The target is agmatinase, possibly a single domain of it.

Target sequence: MRKISLLGIPHDDNSSYMRGPAEAPAHIRRELHCDAYSMWSETGSDLGAEGRLIDHGDIQFASETDPWDLIEQRVASALASGDPLICLGGDHAITHPIMRAVRSRHPRLTILHIDAHPDIYHSYQDNMRSHTSSFARIMEERLTDRLIQVGLRTINDHHREQFKRFGVEVIEADRFEENLQLDITTPIYLSMDIDGLDPAYAPGVSHREPGGLSTRQVINLLHNIKQPIVAADIVEYNPRCDVSNLTALVAAKLLKEIGGMMLKTAGE

Starting binder, a nanobody whose residues are counted straight along the chain: QVQLQESGGGLVQAGGSLRLSCAASGNISSDYTMGWYRQAPGKEREFVAGIYQDSKTYADSVKGRFTISRDNAKNTVYLQMNSLKPEDTAVYYCAAWDFPEREDYWGQGTQVTVSS

This is the structural model for those sequences.
């Protein structure tokens, strides 16, 4: 039976506006394991089957250890089995050290990034590790061959310069079609920023940007993926901003749909 | 077609300094990203430093000790390595890449050995 690794990364020190995403892994796990909800993906995989989900717990951050080194080490350890990995953030800054570990195992790789924001500023307020700059670091270090960003609706001139510099492939929110066919021929890393969804579907985020994707649109996009999803993250859920745990529930649903696609693209 | 040649490697005592050079031949402009990677025995190749125009990026393990620079008149990129540690022992590779065209160019590598 194919397995899926789960790792919590409760780190939000590089958020620019509001802390809270570090609390997300606990809230997502609570909704994931709630008896009221199905553990089955829409693609017909039982994520609740005994031994299916291997939960590695949450990273414990100590003040003496660089968080980036610890994230990289723990992600590398979770990947050692060869099972696909889902990381629960945290703010979006964590994707950078995650990719250091993922890239070392995948010399051919495409990042599919779903977000309202490009997160590709060179730096923000002189912080090179800002959650708004994660993909600039990823591209500078060559941690992926392609970067495809879907759902963007906050682009400015600096972002356009960065897209040109790094050859970023962009599908803006107003151009999104749920039958979108992505021409990807490599393994995929999926970065799922929950604020890519419209605040009407996912209000529990620090940076609400109206005009976003519905939960159905995101799930349908995931179902069109043909290549193996080797790892993924779900980031920027902020429980402090949530309404009646609606966003926790959306994140838990996306976890199951991503897991289902990991099993399906591996041939289950 | 771009060709890269590294030089300046060698043996140095811990705490010492070395300066690596990477001479580029062919038609290379300041619009290419250039940088340094290293590979220690039994380890994966890892990013060290990169330069694009005036923008510089460093791996966390070398930040504050290493400095990347470019001399466009000589088509040469430098890596000034100060306060060297035994952990810096590796083959250092110069690289140039064109992100939009997804083209990579690599040098042959130069050995750096830091004795304790």
């Amino acid at each position: 039976m194919r397995k899926i690794s789960l790792l919590g990364i409760p780190h939000d020190d590089n958020s620019s506006y509001m802390r809270g995403p570090a609390e997300a892994p606990a809230h997502i796990r609570r909704e994931l394991h709630c008896d009221a909800y199905s553990m089955w993906s829409e693609t017909g995989s039982d994520l609740g089957a005994e031994g299916r989900l291997i939960d590695h717990g949450d990273i414990q951050f100590a003040s003496e250890t660089d968080p980036w080194d610890l994230i990289e080490q723990r992600v590398a350890s979770a990947l050692a089995s060869g099972d696909p990995l889902i990381c629960l953030g945290g703010d979006h800054a964590i994707t950078h050290p995650i990719m250091r570990a993922v890239r070392s195992r995948h010399p051919r790789l495409t990042i599919l990034h779903i977000d309202a924001h490009p997160d590709i500023y060179h730096s923000y307020q002189d912080n090179m590790r800002s959650h708004t700059s994660s993909f600039a670091r990823i591209m500078e270090e060559r941690l992926t061959d392609r970067l495809i960003q879907v759902g963007l609706r906050t682009i400015n001139d600096h972002h356009r310069e960065q897209f040109k510099r790094f050859g970023v492939e962009v599908i803006e929110a107003d151009r999104f079609e749920e039958n979108l066919q992505l021409d990807i021929t490599t393994p995929i890393y999926l970065s799922m920023d929950i604020d890519g969804l419209d605040p009407a579907y996912a209000p529990g985020v620090s940076h609400r940007e109206p005009g976003g994707l519905s939960t159905r649109q995101v799930i349908n996009l995931l179902h069109n993926i043909k290549q193996p999803i080797v790892a993924a993250d779900i980031v920027e859920y902020n429980p402090r901003c949530d309404v009646s745990n609606l966003t926790a529930l959306v994140a838990a649903k996306l976890l199951k749909e991503i897991g289902g696609m990991m099993l399906k693209t591996a041939g289950e | 077609q771009v060709q890269l040649q590294e030089s300046g490697g060698g043996l140095v005592q811990a705490g010492g300094s070395l300066r690596l050079s990477c001479a580029a031949s062919g038609n290379i402009s300041s619009d290419y990203t250039m940088g340094w990677y290293r590979q220690a025995p039994g380890k994966e190749r890892e990013f060290v430093a990169g330069i694009y125009q005036d923008s510089k990026t460093y791996a966390d393990s070398v930040k504050g000790r290493f400095t990347i620079s470019r001399d466009n008149a000589k088509n040469t990129v430098y890596l000034q390595m100060n306060s060297l540690k035994p952990e810096d022992t590796a083959v250092y590779y110069c690289a140039a890449w064109d992100f939009p065209e997804r083209e990579d160019y690599w040098g042959q590598g130069t050995q750096v050995t830091v004795s304790s």

Every structure and every binding outcome below is computed, judged from how the interfaces look in predicted structures, and none has been measured.

The first variant carries three mutations: leucine in place of Thr57, asparagine in place of Arg102 and glutamate in place of Asp104. Thr57, in the second CDR loop, hydrogen-bonds to the target's Glu140 and packs against it. Arg102, in the third loop, pairs with the target's Glu169 while lying close to Arg146, a like charge. Asp104, in the same loop, forms a salt bridge with the target's Arg142. Per the model, binding after these three mutations moves sharply downward relative to the parent sequence, which is kept. The predicted complex is too uncertain to read new contacts from. Losing Arg102's positive charge near Glu169 may contribute, but the three effects cannot be separated.

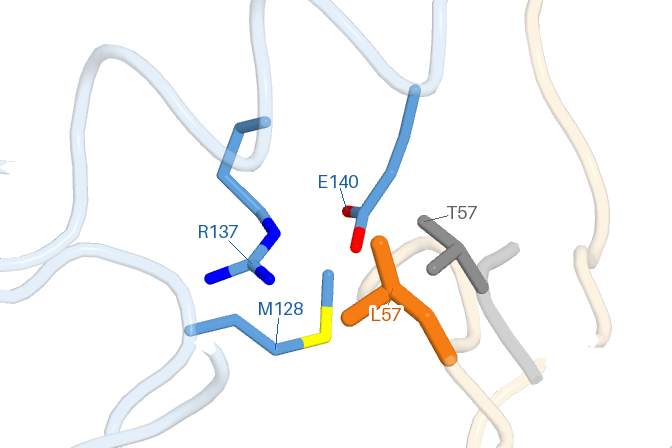
Leucine in place of Thr57 is shown in orange over the old gray side chain, with the target's Met128, Arg137 and Glu140 in blue. Only one of the repeated predictions is pictured each time, with dashes for its possible hydrogen bonds; some don't hold up in repeat predictions, and the text doesn't count them.

The next variant has one mutation, isoleucine in place of Thr57, the residue that both hydrogen-bonds to and packs on the target's Glu140. In this variant, recognition of the target is predicted to stay about intact, so the parent sequence stands. Isoleucine packs on the target's Arg137 and Glu140, but the hydrogen bond is gone. A plausible reading is that the larger greasy surface makes up for the lost polar contact.

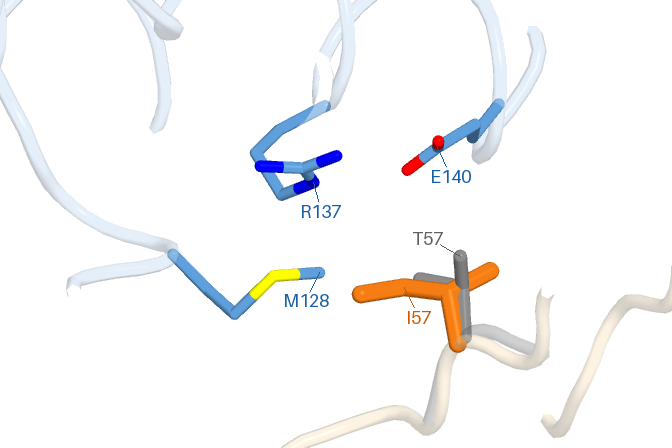
Isoleucine in place of Thr57 is drawn beside the target's Met128, Arg137 and Glu140.

Now leucine in place of Phe99. This phenylalanine, in the third CDR loop, packs against the target's Met139, Arg142 and Phe166. Looking at this mutation, the predicted binding verdict is strongly unfavorable, and the parent sequence is unchanged. The model offers no dependable placement for the new side chain. Leucine is also hydrophobic, so greasiness alone does not seem to be enough here; the likely loss is the flat aromatic ring.

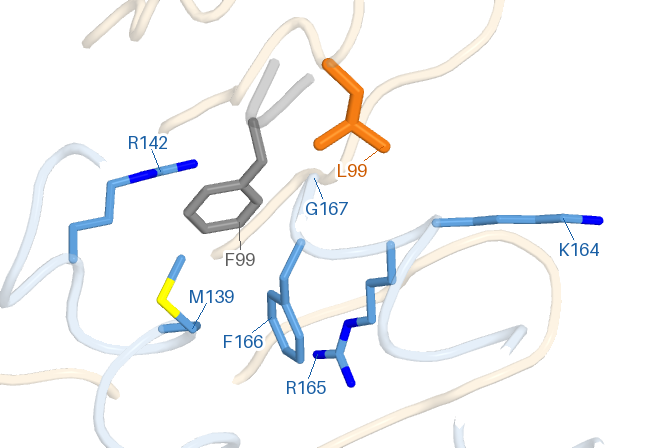
Leucine in place of Phe99 is drawn with nearby target residues including Met139, Arg142 and Phe166.

Three mutations in the third CDR loop come together next: tyrosine in place of Trp97, serine in place of Pro100 and proline in place of Arg102. Trp97 packs on the target's Arg142, Pro100 only grazes Lys164, Arg165 and Gly167, and Arg102 pairs with Glu169 beside Arg146. The binder with all three should bind the target much less avidly than the parent sequence, which is retained. No trustworthy new contacts emerge. Proline cannot supply arginine's charge, a possible part of the loss, though no single mutation can be blamed.

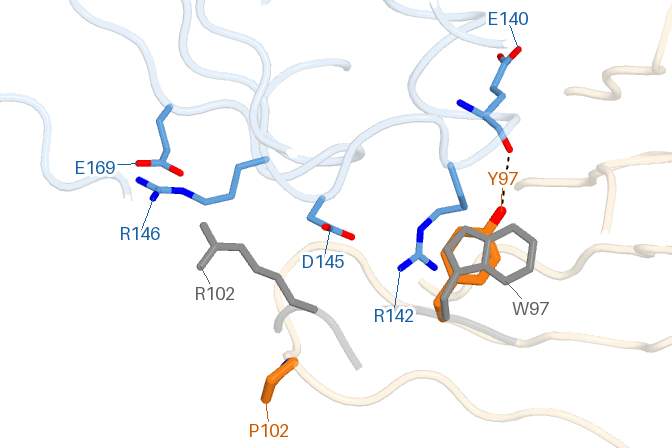
Tyrosine in place of Trp97 and proline in place of Arg102 are drawn near the target's Glu140, Arg142, Asp145, Arg146 and Glu169.

Attention turns to the second CDR loop, with aspartate in place of Tyr52. The tyrosine packs on the target's Arg165. Per the model, this mutation probably lowers affinity for the target by a wide margin, so the parent sequence stays. The new interface is not resolved with any confidence. Aspartate carries the charge opposite to arginine's, yet that does not rescue the variant; the loss of tyrosine's broad aromatic surface is the likelier problem.

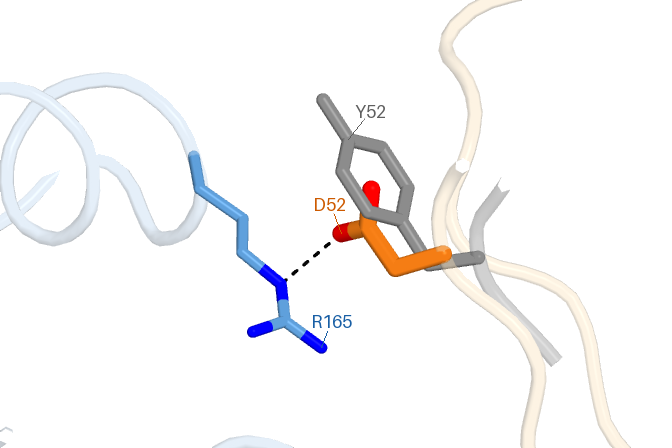
Aspartate in place of Tyr52 is drawn next to the target's Arg165.

Another triple variant has serine in place of Tyr52, serine in place of Phe99 and leucine in place of Pro100. The first two positions lose aromatic rings, one resting on the target's Arg165 and the other on Met139, Arg142 and Phe166; Pro100 makes only marginal contact with Lys164, Arg165 and Gly167. Per the model, binding moves steeply downward relative to the parent sequence, which remains in place. The pose is too unsure to describe. Removing two aromatic surfaces at once is a reasonable suspect, but the leucine could also matter.

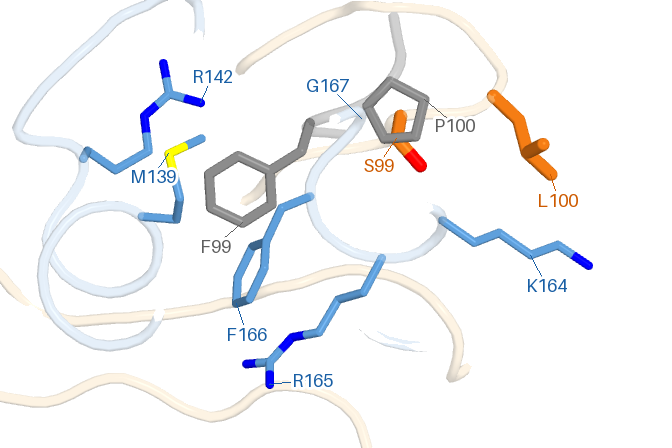
Serine in place of Phe99 and leucine in place of Pro100 are laid onto the earlier design's pose, near target residues including Met139, Phe166 and Lys164.

Next, glycine in place of Arg102 tests that position alone. The arginine packs on the target's Arg146, despite the like charge, and forms a salt bridge with Glu169. In this variant, recognition of the target is predicted to be far poorer, and the parent sequence is kept. No reliable contacts replace the old ones. Glycine has no side chain to reach or pair with Glu169, which probably explains much of the drop.

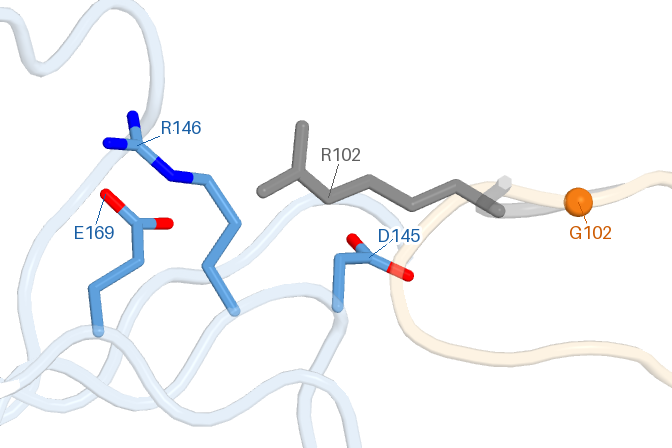
Glycine in place of Arg102 is drawn with the target's Asp145, Arg146 and Glu169.

Back in the second loop, serine in place of Thr57 keeps a hydroxyl group but removes a methyl group. Thr57 uses its side chain both to hydrogen-bond to the target's Glu140 and to pack on it. Looking at this mutation, the predicted binding verdict is unfavorable, plainly though not drastically, and the parent sequence holds. The new contacts cannot be read with confidence. Since isoleucine is tolerated here without a hydroxyl, the missing bulk is a sensible explanation.

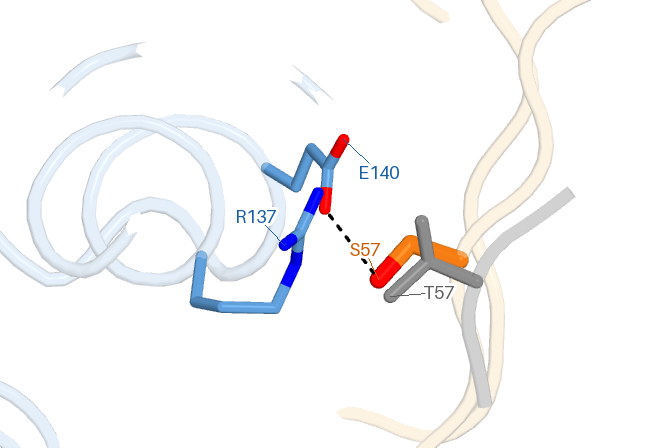
Serine in place of Thr57 is drawn beside the target's Arg137 and Glu140.

Glutamine in place of Arg102 is a gentler swap than glycine: the side chain stays long and polar but loses its positive charge. The arginine it replaces pairs with the target's Glu169 and packs on Arg146. The binder with this mutation should bind the target much less avidly than the parent sequence, which is not replaced. Again the modelled interface is unsettled. Length and polarity do not appear to substitute for charge.

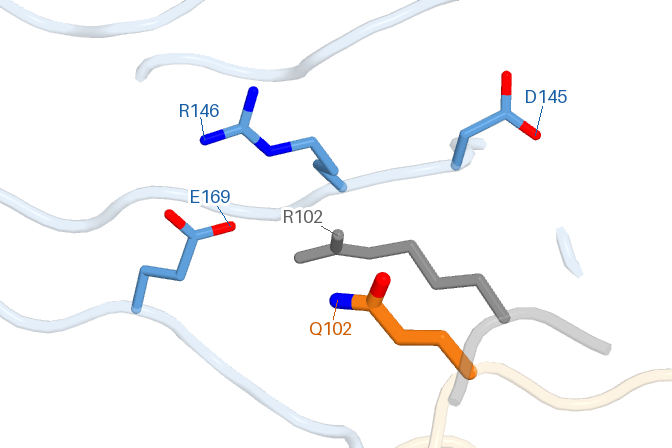
Glutamine in place of Arg102 is drawn with the target's Asp145, Arg146 and Glu169.

The next variant combines histidine in place of Thr57, valine in place of Phe99 and aspartate in place of Arg102. The old residues contact, in turn, the target's Glu140; its Met139, Arg142 and Phe166; and its Arg146 and Glu169. Per the model, the combination probably lowers affinity for the target severely, and the parent sequence continues. No new contacts can be trusted. Aspartate would put a negative charge where one paired with Glu169, a likely penalty, but its share is unknown.

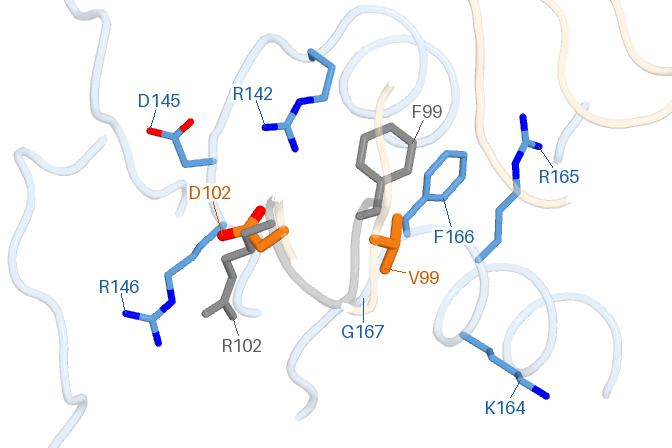
Valine in place of Phe99 and aspartate in place of Arg102 are drawn near target residues including Arg142, Arg146 and Phe166.

Arginine in place of Tyr52 now revisits the aromatic residue that packs on the target's Arg165. Per the model, binding moves far downward relative to the parent sequence, which is kept. The variant's contacts remain unclear. Arginine is large, but it lacks the aromatic ring and brings a second positive charge towards Arg165, so both changes plausibly hurt.

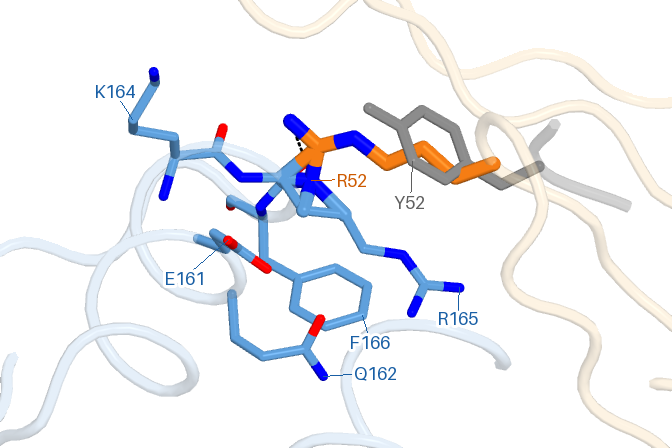
Arginine in place of Tyr52 is drawn near the target's Glu161, Gln162, Lys164, Arg165 and Phe166.

Histidine in place of Ser55 alters another second-loop residue, one that only skims the target's His122 and Arg165. In this variant, recognition of the target is predicted to be essentially intact, so the parent sequence does not change. Histidine packs on His122, and small contacts appear elsewhere: Thr33 hydrogen-bonds to Arg165, Thr57 packs on Met128 and Pro100 packs on Gly167. Why these additions bring no net gain is not evident from the contacts.

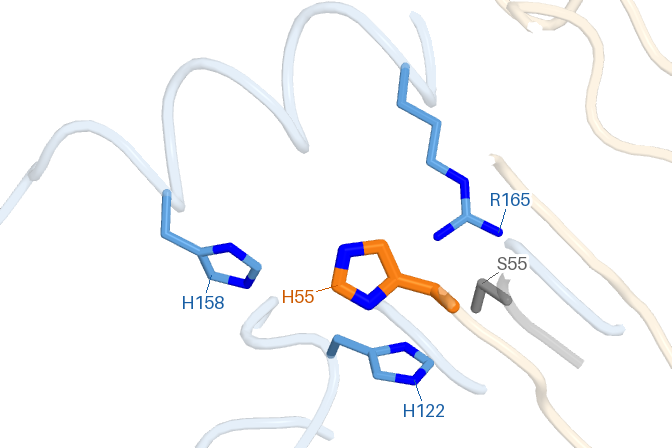
Histidine in place of Ser55 is drawn with the target's His122, His158 and Arg165.

In the first CDR loop, aspartate in place of Thr33 changes a residue with no steady target contact in the parent sequence. Looking at this mutation, the predicted binding verdict is favorable, and the variant becomes the new parent sequence. Asp33 packs on the target's Arg165 and forms a salt bridge with it. Opposite charges meeting at a previously unused position offer a straightforward likely reason.

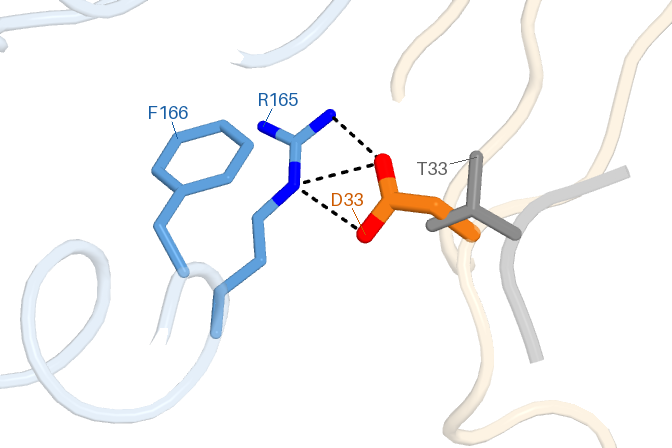
Aspartate in place of Thr33 is drawn with the target's Arg165 and Phe166.

Starting from that sequence, three mutations arrive together: aspartate in place of Ser29, arginine in place of Ser55 and alanine in place of Phe99. Ser29, in the first loop, has no steady contact; Ser55 lightly touches the target's His122; Phe99 packs on Met139 and Phe166. The binder with all three should bind the target more avidly than the parent sequence, and it takes over that role. Arg55 packs on His122, pairs with Glu161 and hydrogen-bonds to Gln162, although it sits near the like-charged Arg165. Asp29 still touches nothing steadily, and Ala99 keeps only Phe166. The new charge pair with Glu161 is a plausible source of gain, but the contributions are not isolated.

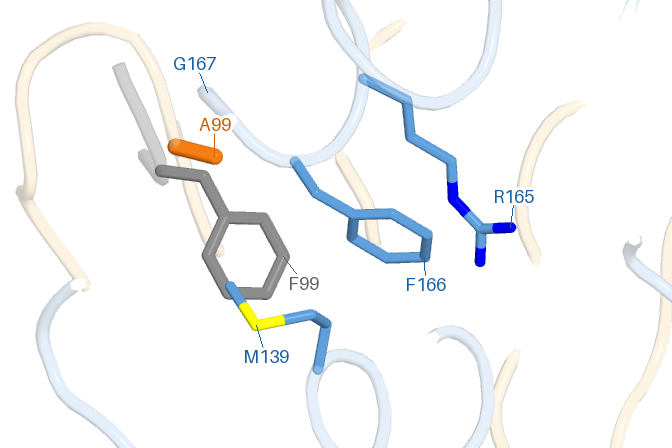
Alanine in place of Phe99 is drawn near the target's Met139, Arg165, Phe166 and Gly167.

Asparagine in place of Asp98 follows, in the third loop, at a residue making no steady target contact. Per the model, this mutation probably boosts affinity for the target, and the variant is carried forward as the parent sequence. Asn98 also makes no steady contact. Elsewhere, Pro100 gains packing on Lys164, while Arg102 loses both its salt bridge with Glu169 and its closeness to Arg146. These shifts do not clearly explain the improvement.

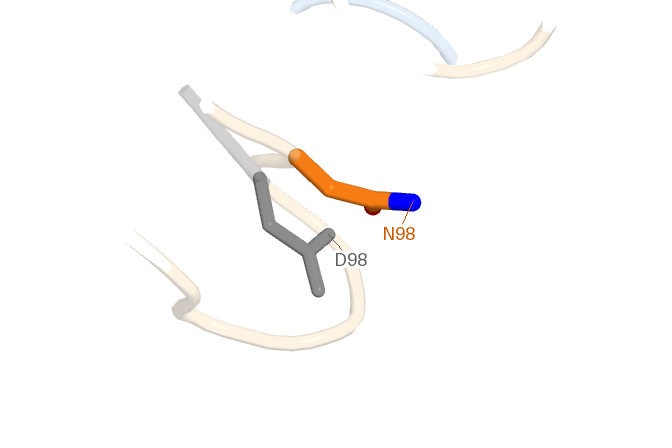
Asparagine in place of Asp98 is shown, with no target residue close enough to be drawn.

Finally, arginine in place of Asp33 reverses the charge at the residue now paired with the target's Arg165. Per the model, binding moves sharply downward relative to the parent sequence, which is retained. The new contacts are not dependable. Putting a positive charge near Arg165 in place of a negative one probably swaps attraction for repulsion.

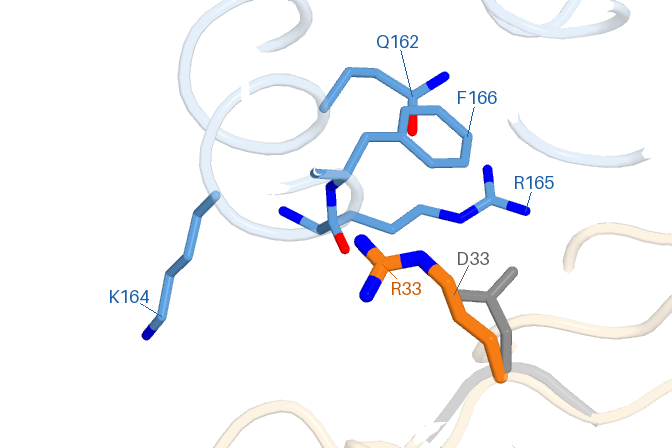
Arginine in place of Asp33 is laid onto the earlier design's pose, near the target's Gln162, Lys164, Arg165 and Phe166.

The best design overall therefore carries Asp29, Asp33, Arg55, Asn98 and Ala99, and is predicted to bind far better than the starting nanobody, with moderate confidence in its interface.

Final binder sequence: QVQLQESGGGLVQAGGSLRLSCAASGNIDSDYDMGWYRQAPGKEREFVAGIYQDRKTYADSVKGRFTISRDNAKNTVYLQMNSLKPEDTAVYYCAAWNAPEREDYWGQGTQVTVSS

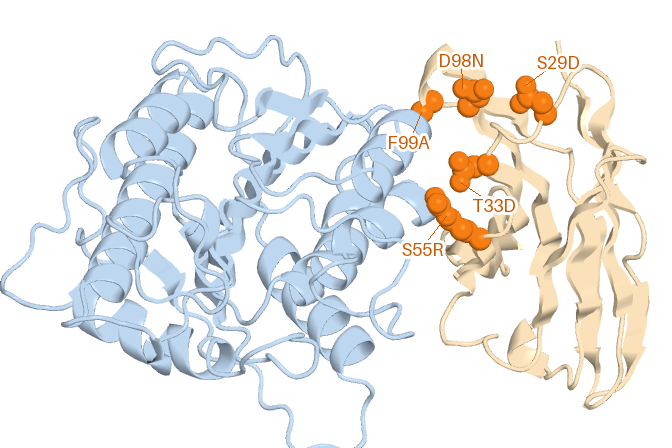
The whole final complex is shown with the target in pale blue, the binder in pale orange and the side chains that differ from the start as orange spheres.

Taken together, the predictions favor a binder that meets this target's mix of charged and greasy side chains with matching partners. Opposite the target's Arg165, they favor an acidic residue at position 33 and an aromatic one at position 52. Arginine fares badly at both, and aspartate cannot replace Tyr52, so the right charge in the wrong place is not enough. At position 55, arginine can reach Glu161 and Gln162, though its benefit was seen only alongside two other mutations; histidine there is neutral.

Position 57 favors a side chain with some bulk against Glu140: threonine and isoleucine serve about equally, while serine is poorer. Position 99 depends on context. Leucine in place of the original phenylalanine is strongly disfavored, yet alanine is accepted in the company of Asp29 and Arg55, so an aromatic ring is not an absolute need.

Arg102 also calls for caution. In the starting design, losing its positive charge is costly, even to glutamine, but the final model no longer shows its salt bridge with Glu169. Whether it could now be changed is untested. Asn98 is favored without a clear contact-based reason.

Other contacts in the final model are worth preserving, though no mutation tests them alone: Trp97 packing on Arg142 and Phe166, Asp104 paired with Arg142, Asp60 paired with Arg129, and Tyr37 and Phe47 resting near Glu140, Glu141 and Arg142. Above all, the predictions advise against placing positive charge beside Arg165 without a nearby acidic partner, and against trimming Tyr52.